# Reading a minibinder interface on a bacterial HEPN domain

A methionine at the tip of a target helix sits in the midst of this site, touched by several binder side chains, with charged patches nearby. The target is a bacterial HEPN AbiU2-like domain-containing protein, and the binder has 74 residues.

Target: MSTYITALEEYNHEDENGKSRLIYAYFGLAIYFSQVLEETFSILLWTDKIFKKKVKTNREVNEIIDVIENSKKTMGVFINEVKQSYSLTENLATDLKSILDKRNYIVHKYFKIEIQKTFTDFGKKEMLKYFGDFIDEVKRIDSELNSYYSKYTNKMGLTEQRIEEIMTEMKKEELDRINNYS

Starting binder: KKEKILESIQAAGNFSLSEDAVARLAKRRGLGRGEEPFLFLPLPYAFKRHVRDIFEDGDDDEITEEIYREIYSD

The two are predicted to dock like this:
Amino acid sequence: MSTYITALEEYNHEDENGKSRLIYAYFGLAIYFSQVLEETFSILLWTDKIFKKKVKTNREVNEIIDVIENSKKTMGVFINEVKQSYSLTENLATDLKSILDKRNYIVHKYFKIEIQKTFTDFGKKEMLKYFGDFIDEVKRIDSELNSYYSKYTNKMGLTEQRIEEIMTEMKKEELDRINNYS
Amino acid sequence: KKEKILESIQAAGNFSLSEDAVARLAKRRGLGRGEEPFLFLPLPYAFKRHVRDIFEDGDDDEITEEIYREIYSD
Repeated sequence: MSTYITALEEYNHEDENGKSRLIYAYFGLAIYFSQVLEETFSILLWTDKIFKKKVKTNREVNEIIDVIENSKKTMGVFINEVKQSYSLTENLATDLKSILDKRNYIVHKYFKIEIQKTFTDFGKKEMLKYFGDFIDEVKRIDSELNSYYSKYTNKMGLTEQRIEEIMTEMKKEELDRINNYS
Repeated sequence: KKEKILESIQAAGNFSLSEDAVARLAKRRGLGRGEEPFLFLPLPYAFKRHVRDIFEDGDDDEITEEIYREIYSD
């Protein structure tokens, strides 16, 4: 089921305030998924370096990750680096450049250009479709990229059980942080 | 903890994380279905934490020889 169809079903059951909140919720969700995709680029880059150097120590891992994550390089530069390191197909590389342009439009220009769409139901539904289609495209691209580093996740032993353990540990750490604040 | 990480590495050598399993985990936290706002932890964030856990000791502490062989074996 497309993200837009889900959003439209929600929209049709909201009052006016709820409709407006839904627009901002899907805008925020679009930004969230674009950040997930950016993290996938970072992972692709530093995981490849970790395996090529066969690092043994925390210092080596941190140096590699910090260089990538603290870089002032644009996403366009990262796309080219990933394309070379993983031999991405031209179709995927083209999709990445296209999705980057759409992300920049959403982040920097969308409301500057489109805010009048919030004045009508038709306009709001167009906004939901734009955000929903972007989300679906980002998820598809992210899924394709995940296959490129799945050998590394497998070699490092990231299992479904391990993911659930990580979520549990991270929740506990956040609860501990809250308790220490109090 | 190092023992649990090694067990996970050895288990994955006999089983690969399927895209369907990851998709199922991600779908359980879908937005807009009335669920709690807890999002499933996306794969890149989970993997980054996992890598940190493998190497978590002091800056110059090496992973065990057994972990090294399992991770970097061909």

All structures are computer models, and their effects on binding are predicted, not measured. Each mutant is compared with the incumbent, the best design so far. Mutations are always in the binder, and the partners they touch are the target's.

## The charged rim and the long loop

What happens with tyrosine in place of Ile9, glutamate in place of Arg28 and Asp60, and aspartate in place of Glu62? Ile9 grazes target Met156, Arg28 pairs with Glu164, Asp60 pairs with Arg59, and Glu62 rests on Lys56.

Prediction: The modelled interface deteriorates. The pose shifts, Tyr9 finds no steady partner, and Glu28 faces target Glu164 with like charge. Losing both salt bridges probably contributes.

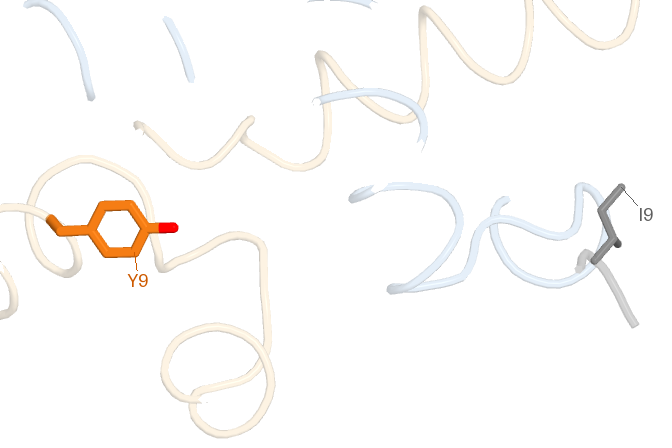
Tyrosine (orange) in place of Ile9 (gray), with the old binder overlaid on the new pose; target residues, blue elsewhere, are too distant to draw. The close-ups each come from a single predicted structure, whose polar contacts are dashed; some don't hold up in repeat predictions, and the text doesn't count them.

How does the binder fare with leucine in place of Asp53, glutamine in place of Asp59, alanine in place of Asp61 and aspartate in place of Glu70? Asp53 pairs with target Arg162, Asp59 bonds backbone to backbone with Arg59, and the others make glancing contact.

Prediction: It is a far poorer predicted binder. No reliable pose emerges, so the cause is uncertain, though leucine cannot form the salt bridge.

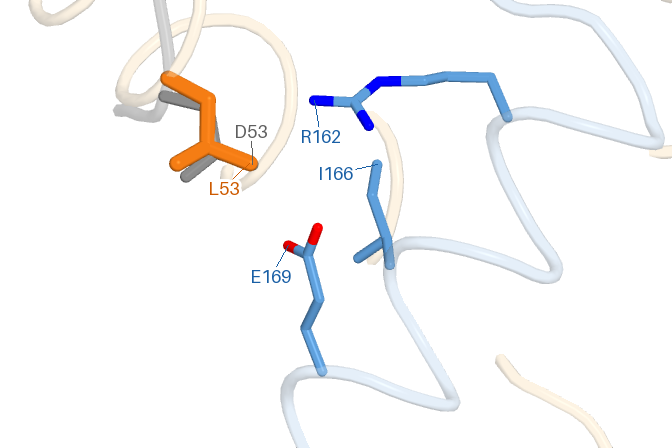
Leucine in place of Asp53, with target Arg162, Ile166 and Glu169.

What about asparagine in place of Leu43 and Gly58, glutamine in place of Asp60, and aspartate in place of Ile63? Leu43 packs against target Tyr149, Gly58 skims Asn58, Asp60 pairs with Arg59, and Ile63 holds Lys56 through packing and a backbone bond.

Prediction: Binding is predicted to be much weaker. Binder Asn58 reaches target Thr57, but positions 60 and 63 let go. Polar Asn43 only brushes its largely hydrophobic surroundings, which probably suit leucine better.

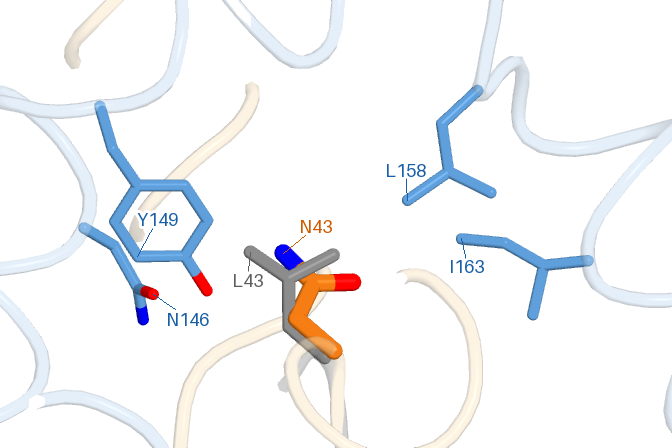
Asparagine in place of Leu43, near target Asn146, Tyr149, Leu158 and Ile163.

What follows from valine in place of Leu31, lysine in place of Arg33, phenylalanine in place of Leu39 and asparagine in place of Asp53? Only Asp53 has a steady partner, target Arg162, and it also lies near Glu169.

Prediction: These mutations are predicted to impair binding. Asn53 hydrogen-bonds to target Glu169 but gives up the salt bridge, while the others add almost nothing. The bridge may be worth the nearby repulsion.

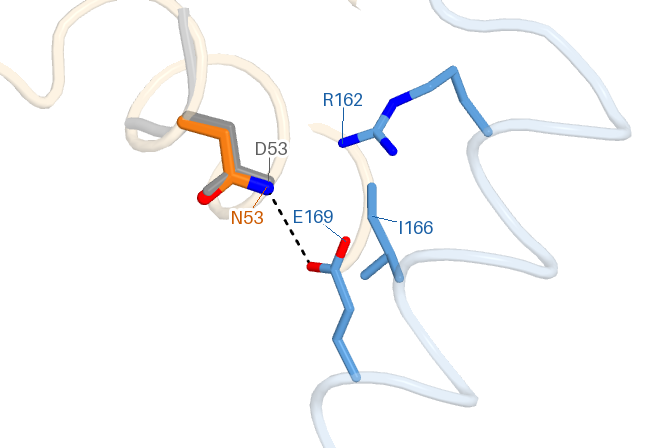
Asparagine in place of Asp53, beside target Arg162, Ile166 and Glu169.

## The central helix and its neighbours

What is the effect of asparagine in place of Lys48, leucine in place of Asp59, and tryptophan in place of Val51 and Tyr68? Lys48 bridges target Glu39 and Glu69, Asp59 holds Arg59, Val51 touches Trp46, and Tyr68 lies against Lys54 and Lys56.

Prediction: The mutant is a poorer predicted binder. Trp51 spreads onto target Ile50, Phe51 and Met156, and Trp68 bonds to the Lys56 backbone. However, Leu59 detaches and Asn48 manages only a hydrogen bond to Glu39, losses that may outweigh the added packing.

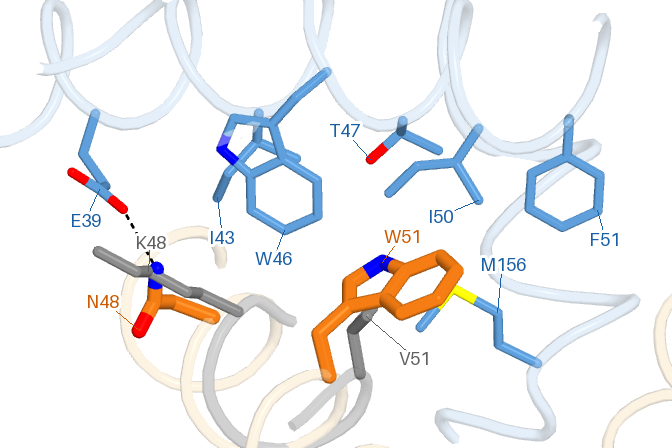
Tryptophan in place of Val51 and asparagine in place of Lys48, with target Glu39, Trp46, Ile50, Phe51 and Met156.

What comes of asparagine in place of Ala12, methionine in place of Leu41 and leucine in place of Tyr72? Ala12 touches target Asn154 and Gly157, and Leu41 touches Met167 and Met170. Tyr72 packs on Phe51 and Lys54 and hydrogen-bonds to the Val55 backbone.

Prediction: Weaker binding is expected. Asn12 and Met41 still pack, and Leu72 keeps target Phe51 and Lys54. Lacking a hydroxyl, it loses the backbone bond, a plausible cost.

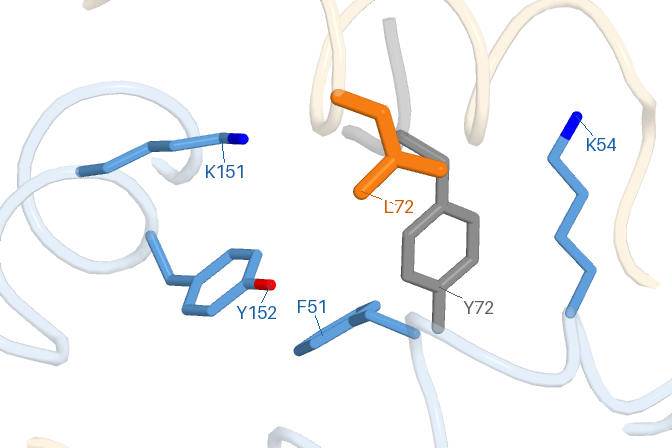
Leucine in place of Tyr72, old binder overlaid, with target Phe51, Lys54, Lys151 and Tyr152.

How does the interface respond to glutamate in place of Ala12, Leu39 and Lys48, with aspartate in place of Glu70? Ala12 touches target Asn154 and Gly157, Lys48 bridges Glu39 and Glu69, and the others contribute little contact.

Prediction: The modelled interface deteriorates sharply. In a shifted pose, binder Glu39 pairs with target Lys139 and Glu12 loses contact. Glu48 sits beside two target glutamates, probably turning attraction into repulsion.

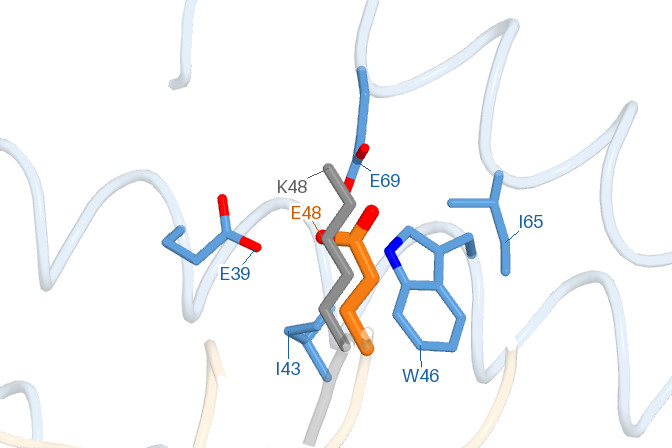
Glutamate in place of Lys48, among target Glu39, Trp46, Ile65 and Glu69.

What about glycine in place of Ala12, leucine in place of Tyr45, alanine in place of Lys48 and tyrosine in place of Phe55? Ala12 and Lys48 have the partners just described, Tyr45 covers target Val36 and Glu39, and Phe55 lies along Val55 to Asn58 and Val61.

Prediction: This mutant is predicted to bind more weakly. Gly12 and Ala48 scarcely reach the target, Leu45 loses Val36, and Tyr55 trades some loop contacts for Met156. Removing the charge at 48 is again a likely cost.

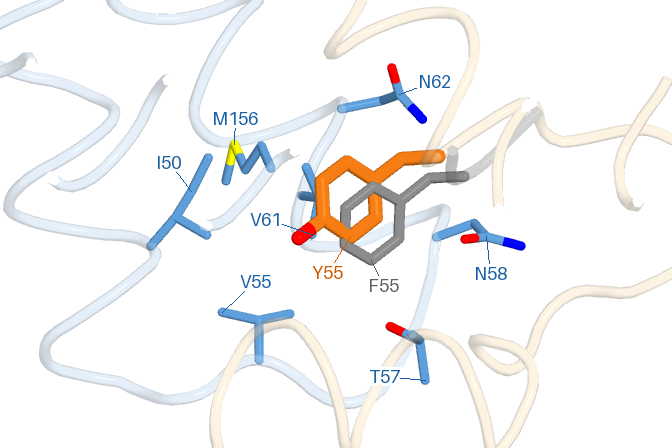
Tyrosine in place of Phe55, near target Val55, Asn58, Val61, Asn62 and Met156.

What happens with glutamate in place of Ser8 and Leu41, and valine in place of Leu43? Ser8 hydrogen-bonds to target Gly157 and Thr159, Leu41 packs against Met167 and Met170, and Leu43 meets Tyr149.

Prediction: Predicted binding falls steeply. Glu8 lies near target Glu165 and Glu41 near Asp142, while the shorter Val43 only grazes Tyr149. Repulsion and looser packing probably combine.

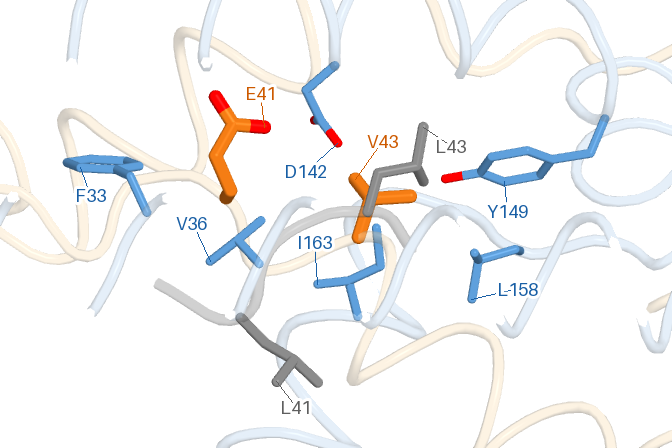
Glutamate in place of Leu41 and valine in place of Leu43, old binder overlaid, with target Phe33, Val36, Asp142 and Tyr149.

What results from glutamate in place of Asp53, tyrosine in place of Phe55 and glycine in place of Ser73? The originals respectively pair with target Arg162, lie along the Val55 loop, and bond through the backbone to Lys155.

Prediction: The modelled interface is essentially unchanged, so the incumbent stays. All those contacts survive, and Tyr55 adds target Met156. Charge, ring and backbone are preserved, which probably explains the tolerance.

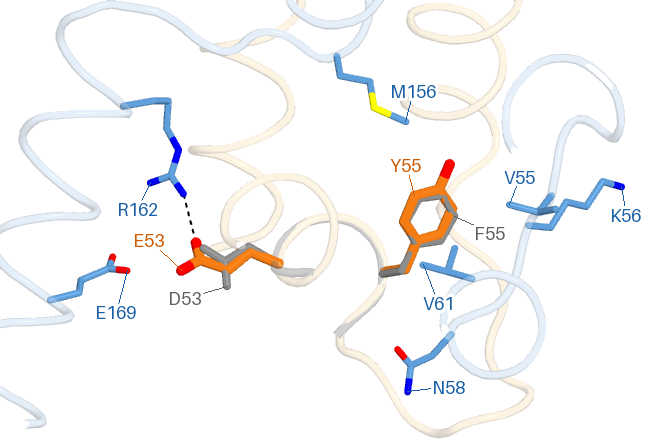
Tyrosine in place of Phe55 and glutamate in place of Asp53, with target Lys56, Val61, Met156, Arg162 and Glu169.

## The hydrophobic face around target Met156 and Met167

How does the binder fare with histidine in place of Ser16, phenylalanine in place of Leu31, methionine in place of Gly32 and alanine in place of Tyr45? Only Tyr45 packs steadily, on target Val36 and Glu39.

Prediction: It is a poorer predicted binder. His16 reaches target Ser150 and Phe31 reaches Met167 and Lys171, but Ala45 barely meets Glu39 and the hold on Arg59 disappears. The new peripheral contacts apparently cannot compensate.

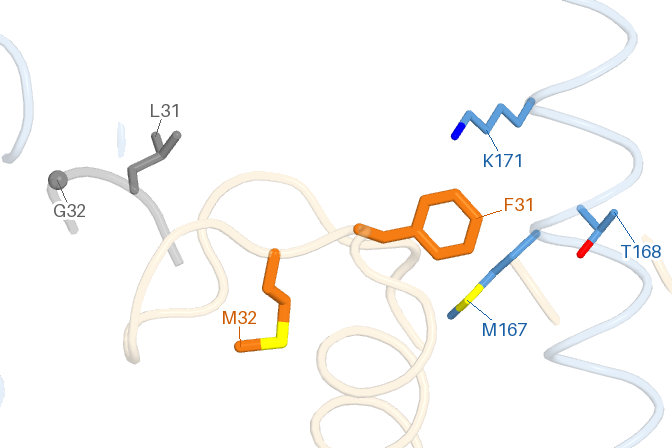
Phenylalanine in place of Leu31 and methionine in place of Gly32, old binder overlaid, with target Met167, Thr168 and Lys171.

What about methionine in place of Leu31, tyrosine in place of Phe40 and asparagine in place of Ile54? Leu31 has no steady partner, Phe40 skims target Tyr32 and Met167, and Ile54 packs against Met156.

Prediction: The mutations are predicted to impair binding severely. The pose shifts, yet the mutated residues' contacts hardly change and do not explain the drop. Polar Asn54 may be a poor match for target Met156.

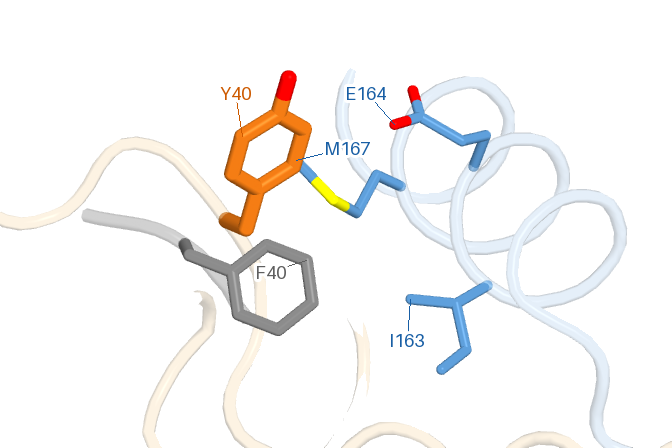
Tyrosine in place of Phe40, near target Ile163, Glu164 and Met167.

What follows from methionine in place of Glu19, glutamine in place of Arg33 and phenylalanine in place of His50? The first two have little or no contact. His50 nestles against target Met156 to Leu158, hydrogen-bonding to the Met156 backbone and Arg162.

Prediction: Much weaker binding is expected. The model finds no trustworthy pose. Phenylalanine cannot make histidine's hydrogen bonds, so position 50 is the leading suspect.

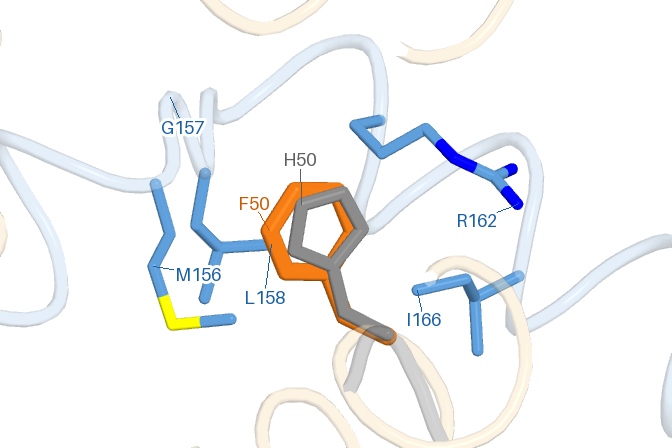
Phenylalanine in place of His50, with target Met156, Gly157, Leu158, Arg162 and Ile166.

What is the effect of valine in place of Ile9, leucine in place of Phe47 and Phe55, and aspartate in place of Ser73? Phe47 fills a pocket including target Ile43, Thr47, Tyr149, Tyr152 and Met156. Phe55 lines the Val55 loop, Ile9 grazes Met156, and Ser73 bonds to Lys155.

Prediction: The modelled interface deteriorates. The pose moves, bringing Val9 to target Leu29, and Asp73 loses the bond. Leu47 gives up Thr47, Tyr152 and Met156, and Leu55 loses much of the loop, suggesting that both sites prefer broad rings.

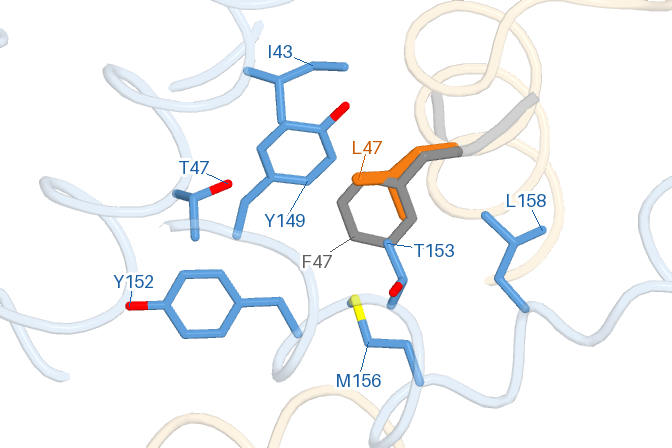
Leucine in place of Phe47, among target Ile43, Thr47, Tyr149, Tyr152, Met156 and Leu158.

## The flanks of the central helix

What comes of glutamate in place of Pro37 and Asp53, with arginine in place of Pro44? Pro37 has no steady partner, Asp53 pairs with target Arg162, and Pro44 rests on Val36 and Glu39.

Prediction: The mutant is predicted to bind more tightly and becomes the incumbent, carrying all three mutations forward. Arg44 keeps proline's contacts, adds target Ile43, hydrogen-bonds to Thr40 and pairs with Asp142. Glu37 packs on Leu29 and Phe33 and pairs with Lys139, while Glu53 retains Arg162. Longer reach at 37 and 44 probably helps, and removing prolines may also steady the helix.

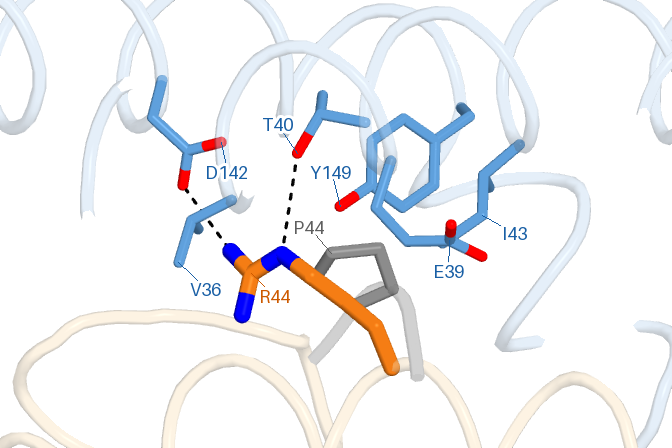
Arginine in place of Pro44, with target Val36, Glu39, Thr40, Ile43 and Asp142.

What happens with glutamine in place of Lys4, lysine in place of Glu19 and methionine in place of Glu37? In this incumbent, Lys4 has no steady partner and both glutamates pair with target Lys139.

Prediction: Predicted binding holds about level, and the incumbent stays. Both salt bridges vanish, but Met37 keeps the packing on target Leu29 and Phe33 and the backbone bond to Tyr32. Charge pairing here seems dispensable.

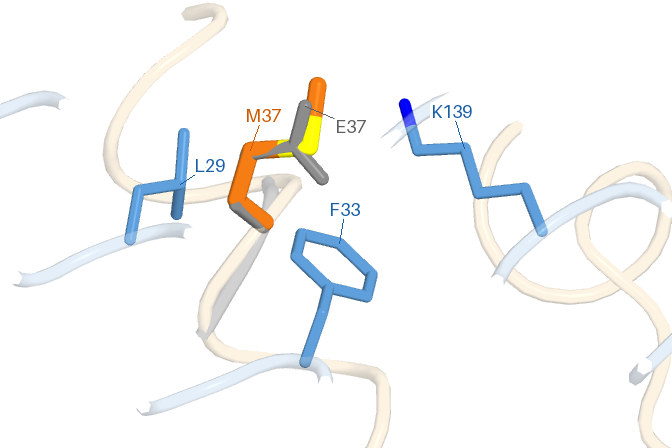
Methionine in place of Glu37, with target Leu29, Phe33 and Lys139.

What about valine in place of Leu25, lysine in place of Arg49, tyrosine in place of Phe55 and leucine in place of Glu70? Leu25 touches target Ile163 and Glu164, Arg49 packs on Ile166 and pairs with Glu173, Phe55 lines the Val55 loop, and Glu70 skims Lys155.

Prediction: The modelled interface improves, and all four mutations are kept. Lys49 pairs with both target Glu169 and Glu173, Tyr55 keeps the loop packing, and Val25 and Leu70 make only slight contact. Binder Asn14 and Phe15 gain backbone bonds to target Leu158. These additions may explain the gain, but no single mutation can be credited.

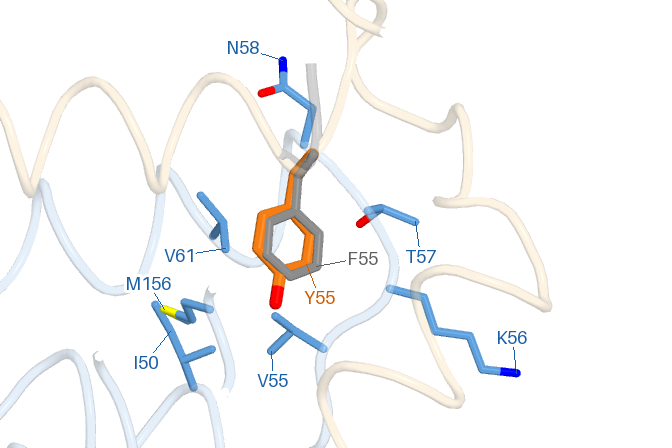
Tyrosine in place of Phe55, with target Val55, Lys56, Thr57, Asn58 and Val61.

## What this target wants

That last mutant is the best overall, a far better predicted binder than the start, with a confidently modelled interface.

Final binder: KKEKILESIQAAGNFSLSEDAVARVAKRRGLGRGEEEFLFLPLRYAFKKHVREIYEDGDDDEITEEIYRLIYSD

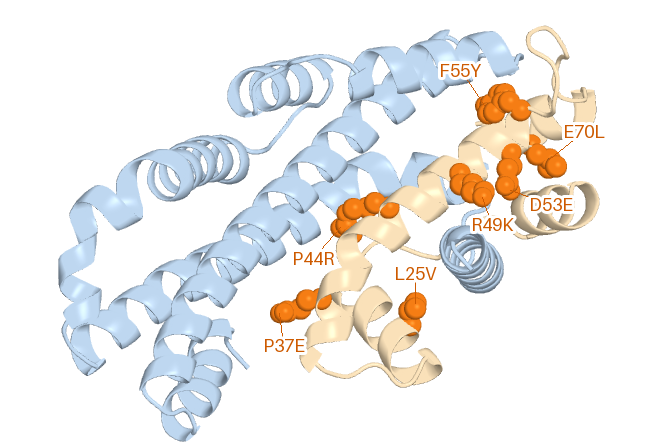
The final complex, target pale blue and binder pale orange, with side chains that differ from the start as orange spheres.

Because mutations came in groups, these preferences are inferences. At the centre, the predictions favor phenylalanine at binder position 47, hydrogen-bonding histidine at 50, and hydrophobic side chains at 43 and 54. They favor an aromatic ring at 55, tyrosine at 45 and 72, and an intact loop from 59 to 63.

Around that core, they favor complementary charges: Arg28 for target Glu164, Arg44 for Asp142, Lys48 for Glu39 and Glu69, Lys49 for Glu169 and Glu173, and either acid at 53 for Arg162. Position 37 accepts glutamate or methionine against target Leu29 and Phe33.

The predictions argue against placing acids beside the target's acidic patches, shrinking the aromatic anchors, making hydrophobic contacts polar, or trading central interactions for extra packing at the edge.